The target is the polygalacturonase inhibitor-like protein of Nelumbo nucifera, possibly one domain of it.

Target (residues written without a prefix): MLSGKIPKSFGHLNCEELYLSSNKLTGDASILLRENATMTSMILSWNRLDYDLSKIKFAKNLAFLDLSHNRIRRSIPKQITELDNLQLGYNLLCGMIPFGGKVQQLGARSFVHNLCLRGAPLPDCN

Starting antibody Fv (heavy chain H: and light chain L:, each numbered sequentially): VH: QVQLVESGGGLVKPGGSLRLSCAASGFTLSDKEMNWVRQAPGKGLEWVGRIINLGGGDTTDHAAPVKGRFAISRDDSENTLYLQMNSLKTEDTAVYYCTTVAFVGIFNWTAYFDVWGQGTMVTVSS VL: DIQMTQSPSSLSASVGDRVTITCRAGQSVENDLNWYQQKPGKAPKLLIYAASRLQSGVPSRFSGSGSGTDFTLTISSLQREDFATYYCQQLLYGASFGGGTKVEIK

Here is the predicted structure of the unmutated complex.
């Protein structure tokens, strides 16, 4: 069971897939998301990550990102339109879901259970 | 081994209050999304509300018929979930269950109500 | 709250019959639909999750199908122990249950 902030040494990992789900990691994932990373897939679900997602730059090769079941805050940055798949359910996000890329082809499951997200693929309010 | 036991039900007059307890054993209650579900005699299941620990604190959500009258809380030190019911009405008469949510899968996760207690009966009548 | 409409509300059938129960959601719940069985005096028990996935330990005569708004639970050959009430449930937008279908064995 890993806990605390993501170690700086993880920023030097040279692998395609990273699976750190179901731990007690805190803070932000910026050390893993740096532009020089070679990863295409990151599974960070079920942790205690707590940061402002709107400030994150994604590494150029990242295609699959799961941040569900964390404490991610604020708005979703437009850079998510560069991803092939994204899971952000069960967080503290708010604002419009960016339009573009494959975002609207993701199911509502990718965005539900947040504070106040709106826009496709979530349905309109009744 | 894993068990939920509800208690605190009973007879109460309209306008009165009750607090239900749900004692958990075999798992840590604060690690789970917890729900209350009720069932009026001879009727179907009705969701009452949920509690999730997000953002360093508990977040609750309630069904429309009980919003403003019922409040869900938990005491992590006692591993116990509570349902505070105020301004009770005859239509609140039901067996009350607490339940956990299980999540299956990673990117394409699904969820269902997993562990159920045996229920506690609340009767609201003059 | 998402309206879940279950049909029929009750039915009678004989051992060996094929039984079909339907559930309609007021808006798409994708495949996030569960089926529970409840016997008198007992808490509900999960049968099917994700519309069509059979829970471990549940007999293969139970099956589920559908997606979006229209879903079906099928019992291919009804047994005596299948006398119960069945509920559909969605968990995508909060939680809501169908009204239930009581299955009585002749």
């Amino acid at each position: 069971m890993l806990s605390g902030k993501i170690p700086k040494s993880f920023g030097h990992l040279n692998c395609e897939e990273l699976y750190l789900s179901s731990n007690k990691l805190t803070g932000d994932a910026s050390i893993l998301l740096r532009e020089n990373a070679t990863m295409t897939s990151m599974i960070l679900s079920w942790n205690r990550l707590d940061y402002d997602l709107s400030k994150i730059k994604f590494a150029k090769n990242l295609a699959f990102l799961d941040l569900s079941h964390n404490r991610i805050r604020r708005s979703i940055p437009k850079q998510i339109t560069e991803l092939d798949n994204l899971q952000l359910g069960y967080n503290l996000l708010c604002g419009m879901i960016p339009f573009g890329g494959k975002v609207q082809q993701l199911g509502a499951r990718s965005f539900v259970h947040n504070l106040c997200l709106r826009g496709a693929p979530l349905p309109d309010c009744n | 081994q894993v068990q939920l036991v509800e208690s605190g039900g009973g007879l109460v007059k309209p306008g009165g209050s009750l607090r239900l307890s749900c004692a958990a054993s075999g798992f840590t209650l604060s690690d789970k999304e917890m729900n209350w579900v009720r069932q009026a005699p001879g009727k179907g299941l009705e969701w009452v509300g949920r509690i999730i620990n997000l953002g360093g604190g508990d977040t609750t959500d309630h069904a429309a018929p009980v919003k403003g009258r019922f409040a869900i809380s938990r005491d992590d030190s006692e591993n116990t979930l509570y349902l505070q019911m105020n301004s009770l009405k005859t239509e609140d008469t039901a067996v009350y269950y607490c339940t956990t949510v299980a999540f299956v899968g990673i990117f394409n996760w699904t969820a269902y109500f997993d562990v159920w207690g045996q229920g506690t009966m609340v009767t609201v009548s003059s | 709250d998402i309206q879940m409409t279950q049909s029929p509300s009750s039915l009678s059938a004989s051992v060996g019959d094929r039984v079909t129960i339907t559930c309609r959601a007021g808006q798409s719940v994708e495949n996030d639909l569960n089926w529970y069985q409840q016997k008198p005096g007992k808490a509900p028990k999960l049968l099917i999750y994700a519309a069509s996935r059979l829970q471990s330990g549940v007999p293969s005569r139970f099956s589920g199908s559908g997606s979006g708004t229209d879903f079906t639970l099928t019992i291919s050959s009804l047994q005596r122990e299948d006398f119960a009430t069945y509920y559909c449930q969605q968990l995508l937008y909060g939680a809501s249950f169908g009204g239930g279908t009581k299955v009585e064995i002749k």

All structures and effects on binding described here come from computer prediction, not from experiment.

The first mutant is H:L54V/H:T110Y/H:A111E/L:G94L. In the starting design, H:L54 in CDR-H2 rests on L92, H:T110 in CDR-H3 grazes R109, H:A111 has no lasting contact, and L:G94 in CDR-L3 brushes H113. The modelled interaction gets stronger, and this becomes the best design so far. H:V54 keeps L92 and adds a backbone hydrogen bond to R71, H:Y110 lies against R109, and H:E111 hydrogen-bonds to Y90, while L:L94 stays marginal. The longer CDR-H3 side chains probably help by reaching the target, though no mutation is tested alone.

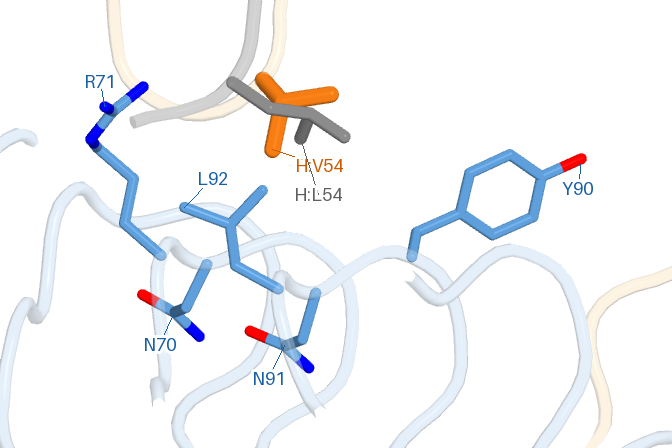
H:L54V near R71, Y90 and L92, with the old side chain gray, the new one orange and the target blue. Only one of the repeated predictions is pictured each time, with dashes for its possible hydrogen bonds; a bond that most other predictions lack is treated as absent in the text.

In H:G56R/L:L91Y/L:L92V/L:L94A, the main contact at stake belongs to L:L92, which sits against R109 and V112 and bonds to H113 through its backbone. H:G56 only skims R71, and L:L91 and L:L94 skim H113. The mutant scores far below the best design so far. It cannot be placed reliably on the target, so the cause is unclear, though reshaping so much of CDR-L3 may disturb its fit.

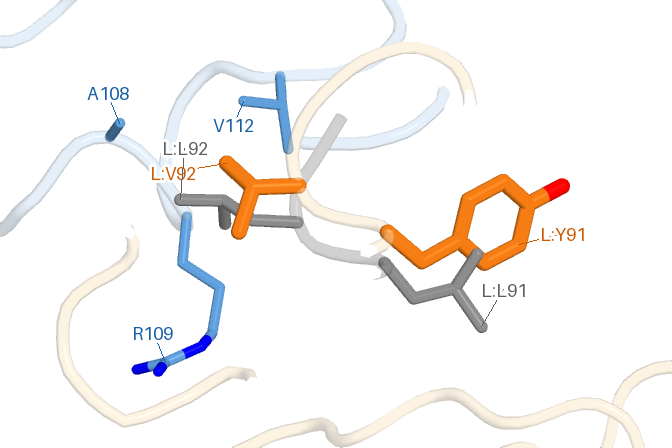
L:L92V and L:L91Y beside A108, R109 and V112, overlaid on the earlier design's pose.

H:F103L/H:F107V/L:N31Q/L:Y93F alters H:F103, which lies against W46, H69 and Y90, and H:F107, which covers I43, F64, D66, N85 and Q87. It also changes L:N31, hydrogen-bonded to R109, and L:Y93, resting on V112 and P123. The calculation strongly disfavors it. H:L103 retains only W46, and H:V107 and L:Q31 disengage, while L:F93 keeps its partners and adds A108. The losses are too scattered to single out a cause.

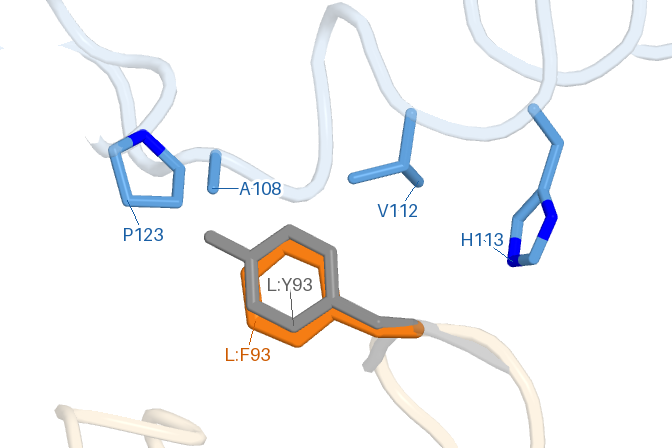
L:Y93F with A108, V112, H113 and P123.

H:F107Q/H:W109Y/H:Y110F replaces the same broadly engaged phenylalanine, along with H:W109 on W46 and H:Y110 on R109. The set is predicted to be neutral and is not kept. H:Q107 makes only glancing contact, H:Y109 keeps W46 and hydrogen-bonds to S45, and H:F110 still meets R109. Either the phenylalanine's packing matters little, or the other changes offset its loss.

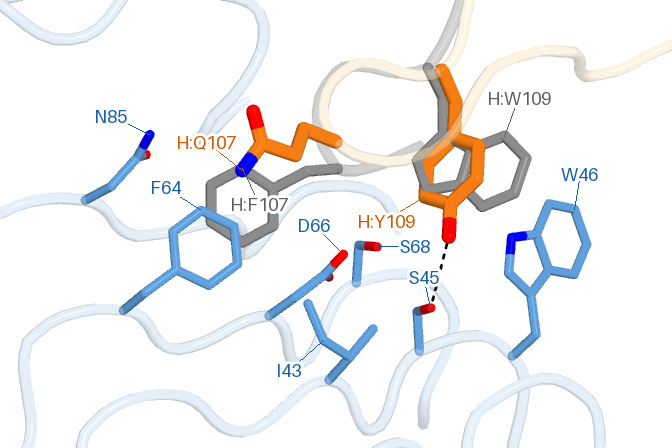
H:F107Q and H:W109Y among I43, S45, W46, F64 and D66.

H:E33Q/H:W109Y pairs that tryptophan replacement with a change in CDR-H1, where H:E33 just reaches Y90. This is predicted to stabilize the complex, and both mutations are carried forward. H:Q33 settles against Y90 and H:Y109 holds W46, although L:E30 loses its salt bridge to R109. A neutral amide may be easier than a carboxylate to bury beside Y90, but the tyrosine could equally be responsible.

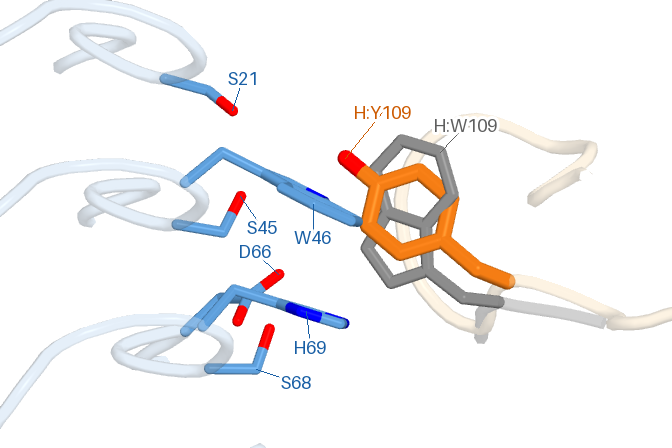
H:W109Y near S45, W46, D66 and H69.

The mutant H:I106L/H:Y110D/L:L92H involves H:I106, in faint contact with Y19, H:Y110 on R109, and L:L92 against A108, R109 and V112. The modelled interaction gets much weaker. H:L106 loses contact, H:D110 hardly reaches R109, and L:H92 keeps the backbone bond to H113 but gives up V112. The aspartate forms no salt bridge, suggesting that a short acid cannot replace a ring laid along this arginine.

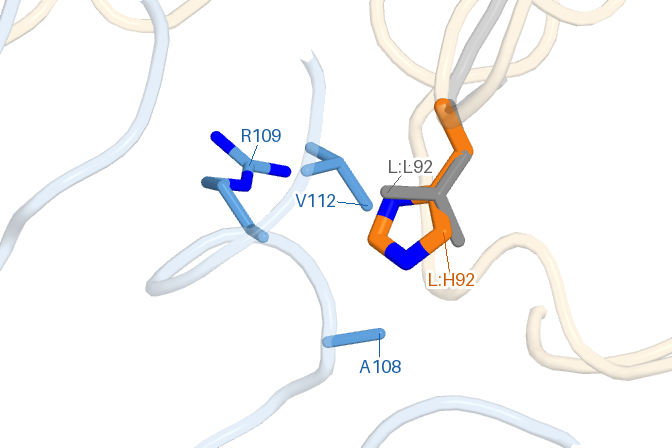
L:L92H against A108, R109 and V112.

L:E30F/L:Y93D changes L:E30 in CDR-L1, which touches G107 and A108 and accepts a hydrogen bond from the A108 backbone, and L:Y93, which covers A108, V112 and P123. The pair is predicted to be highly deleterious. No dependable binding arrangement emerges. Plausibly, phenylalanine cannot supply the hydrogen bond, and aspartate is ill suited to a nonpolar patch.

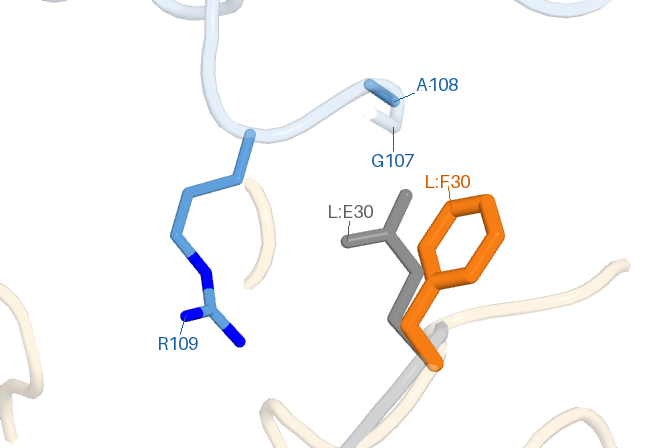
L:E30F near G107, A108 and R109, superimposed on the earlier design's pose.

Next comes H:N53T/H:F103P/L:N31D. H:N53 has no stable partner, H:F103 spans W46, H69 and Y90, and L:N31 hydrogen-bonds to R109. The mutant scores above the best design so far and takes its place. H:T53 grazes R71, H:P103 touches only W46, and L:D31 lets go of the target, but the antibody shifts. H:D31 now forms a salt bridge with R48, H:F107 meets Y19, and H:N108 hydrogen-bonds to S21, while H:E111 trades Y90 for W46, H69 and R109. The gain seems to come from this reseating, perhaps because proline constrains CDR-H3.

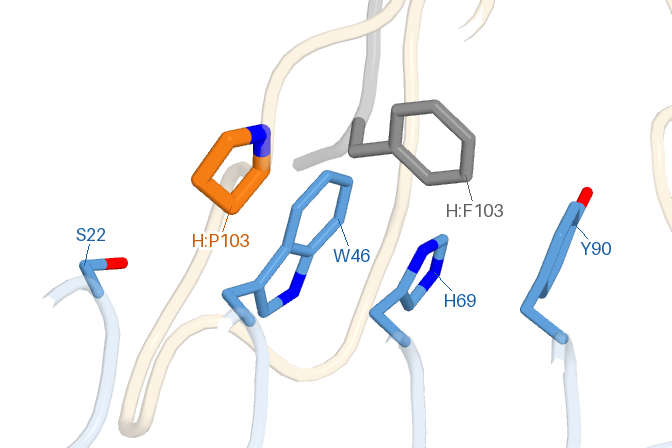
H:F103P with S22, W46, H69 and Y90.

H:Y109W/H:Y110T/H:E111T/L:L94G acts on the reseated loop. H:Y109 lies against and hydrogen-bonds to both Q87 and R109, the latter through its backbone. H:Y110 flanks R109, H:E111 links W46, H69 and R109, and L:L94 remains peripheral. The mutant is heavily disfavored by the calculation. Its placement is uncertain, but removing so much of the support around R109 is a likely cause.

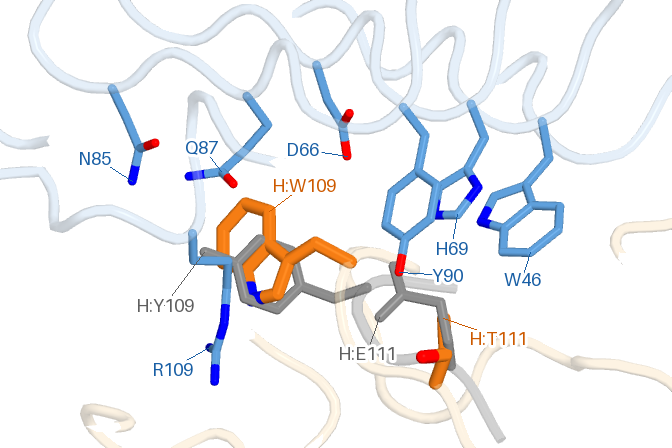
H:Y109W and H:E111T near W46, H69, Q87 and R109.

H:P103L/H:N108Q/H:Y109N changes the proline on W46, the tyrosine on Q87 and R109, and H:N108, whose hydrogen bonds reach Y19, S21, S22 and, through the backbone, W46. It is predicted to destabilize the complex severely. The antibody moves, and although H:L103 keeps W46, H:Q108 and H:N109 scarcely contact the target. Glutamine may be too long for the polar site, or losing the proline may unsettle the loop.

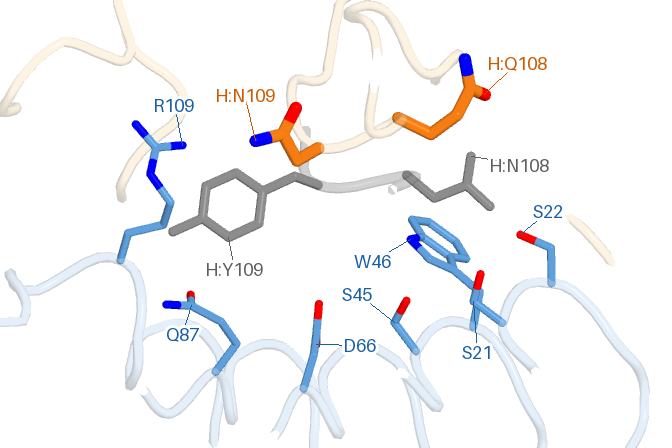
H:N108Q and H:Y109N with S21, S22, W46, Q87 and R109.

In H:Y109S/H:E111N, the residues replaced are the tyrosine on Q87 and R109 and the glutamate that touches W46, hydrogen-bonds to H69 and pairs with R109. The modelled interaction gets weaker. H:S109 retains just the backbone bond, and H:N111 keeps W46 and H69 without the salt bridge. L:D32 also loses its salt bridge to R109, so poorer packing and charge pairing there probably explain the drop.

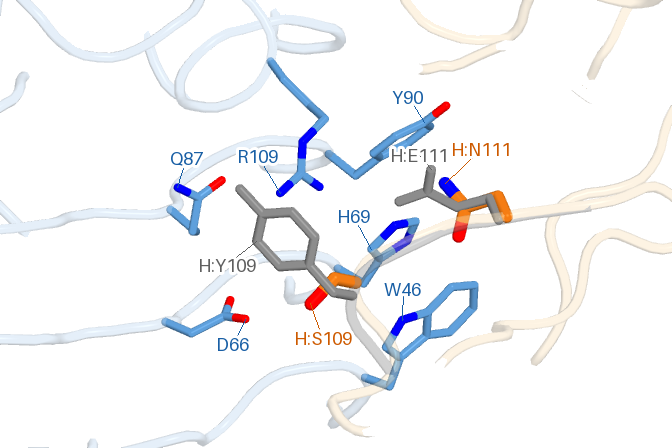
H:E111N and H:Y109S near W46, H69, Q87 and R109.

H:Y109D/H:E111G replaces the same two residues, with their contacts to Q87, R109, W46 and H69. It scores below the best design so far. H:D109 preserves only the backbone bond, and H:G111 makes no lasting contact. Moving the negative charge along the loop apparently does not recreate the salt bridge or make up for the ring.

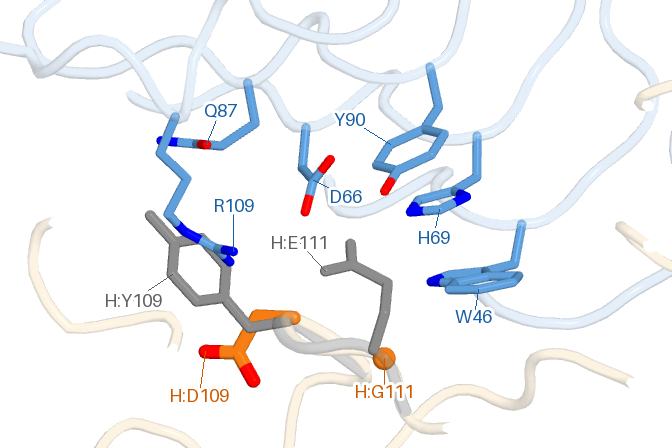
H:Y109D and H:E111G beside W46, H69, Q87 and R109.

H:Q33E/H:Y109S/H:E111D/L:L91Y changes that pair too, plus H:Q33, now only brushing Y90, and L:L91, whose backbone bonds to H113. The combination is predicted to be strongly deleterious. H:E33 stays marginal, H:S109 keeps only its backbone bond, and H:D111 reaches H69 but not R109, presumably being too short. L:Y91 loses the H113 bond and H:N108 releases S22 and W46, which may deepen the loss.

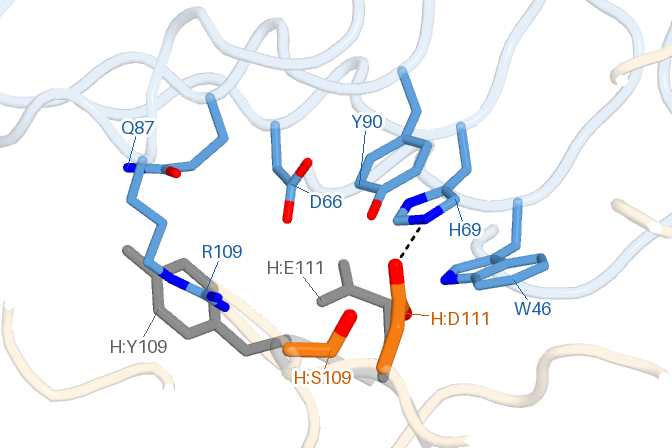
H:E111D and H:Y109S with W46, H69, Q87 and R109.

H:N108Y/L:D32E/L:Y93I concerns the asparagine bonded to Y19, S21 and S22, the aspartate paired with R109, and the tyrosine on V112 and P123. The calculation disfavors it by a wide margin. No trustworthy complex is obtained, so crowding of the serine site by a tyrosine ring is only one possible explanation.

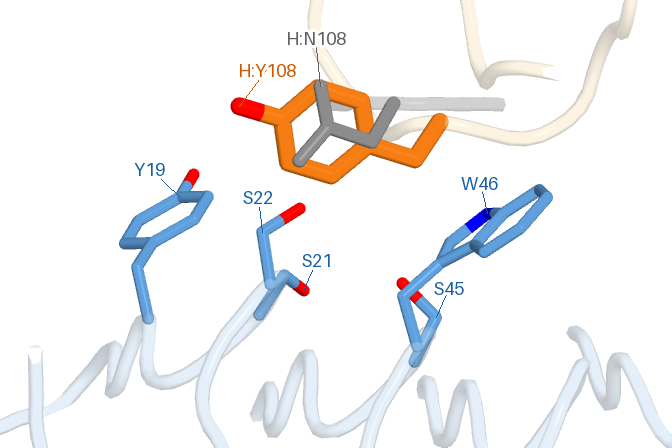
H:N108Y near Y19, S21, S22 and W46.

In H:T53E/L:Y93S, the threonine being replaced skims R71 and the tyrosine covers V112 and P123. The mutant scores well below the best design so far. H:E53 gains W46 and a hydrogen bond to H69, but the antibody shifts, H:P103 and H:F107 lose their partners, and L:S93 merely grazes H113. The new contacts seem not to repay the lost packing.

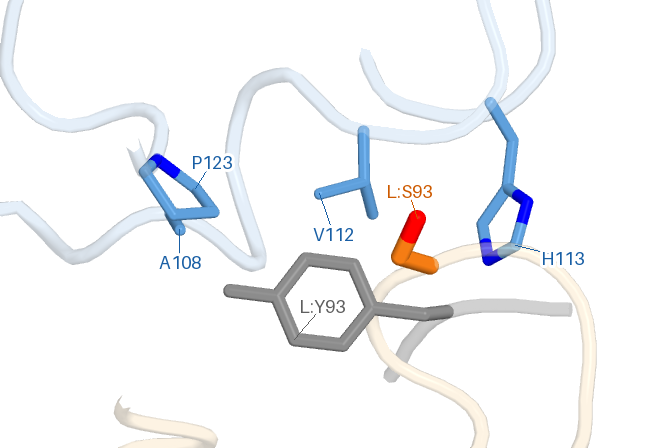
L:Y93S with A108, V112, H113 and P123.

The best design overall carries H:E33Q/H:N53T/H:L54V/H:F103P/H:W109Y/H:T110Y/H:A111E/L:N31D/L:G94L. It is predicted to bind far better than the starting design, with a confidently modelled interface.

Final sequence: VH: QVQLVESGGGLVKPGGSLRLSCAASGFTLSDKQMNWVRQAPGKGLEWVGRIITVGGGDTTDHAAPVKGRFAISRDDSENTLYLQMNSLKTEDTAVYYCTTVAPVGIFNYYEYFDVWGQGTMVTVSS VL: DIQMTQSPSSLSASVGDRVTITCRAGQSVEDDLNWYQQKPGKAPKLLIYAASRLQSGVPSRFSGSGSGTDFTLTISSLQREDFATYYCQQLLYLASFGGGTKVEIK

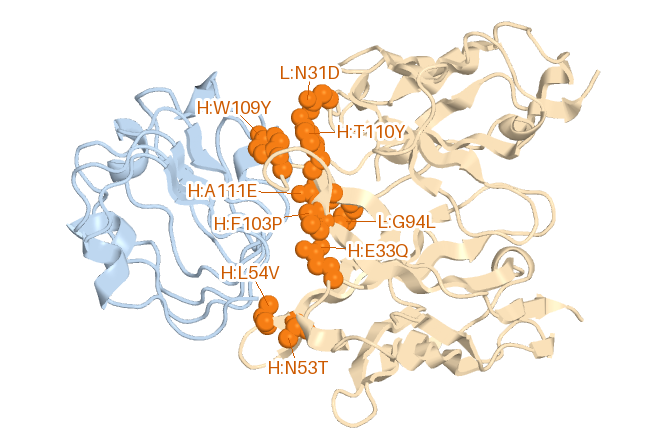
The whole final complex, with the target pale blue, the binder pale orange and side chains that differ from the start as orange spheres.

The predictions favor a binder that surrounds R109 with aromatic rings (H:Y109 and H:Y110) and acids placed to reach it (H:E111 and L:D32). The neighboring A108, V112 and P123 patch suits the leucine and tyrosine of L:L92 and L:Y93, with L:E30 bonding to the target backbone and H:R50 and the CDR-L3 backbone holding H113. Elsewhere, the favored arrangement has a compact amide at H:N108 for Y19, S21 and S22, H:P103 against W46, H:V54 on L92, and H:D31 paired with R48.

The calculations argue against small polar residues in place of H:Y109 or H:Y110, shortening H:E111, enlarging H:N108, and replacing L:L92 or L:Y93. Because mutations were always tested in groups, these preferences are inferences about combinations and not isolated effects.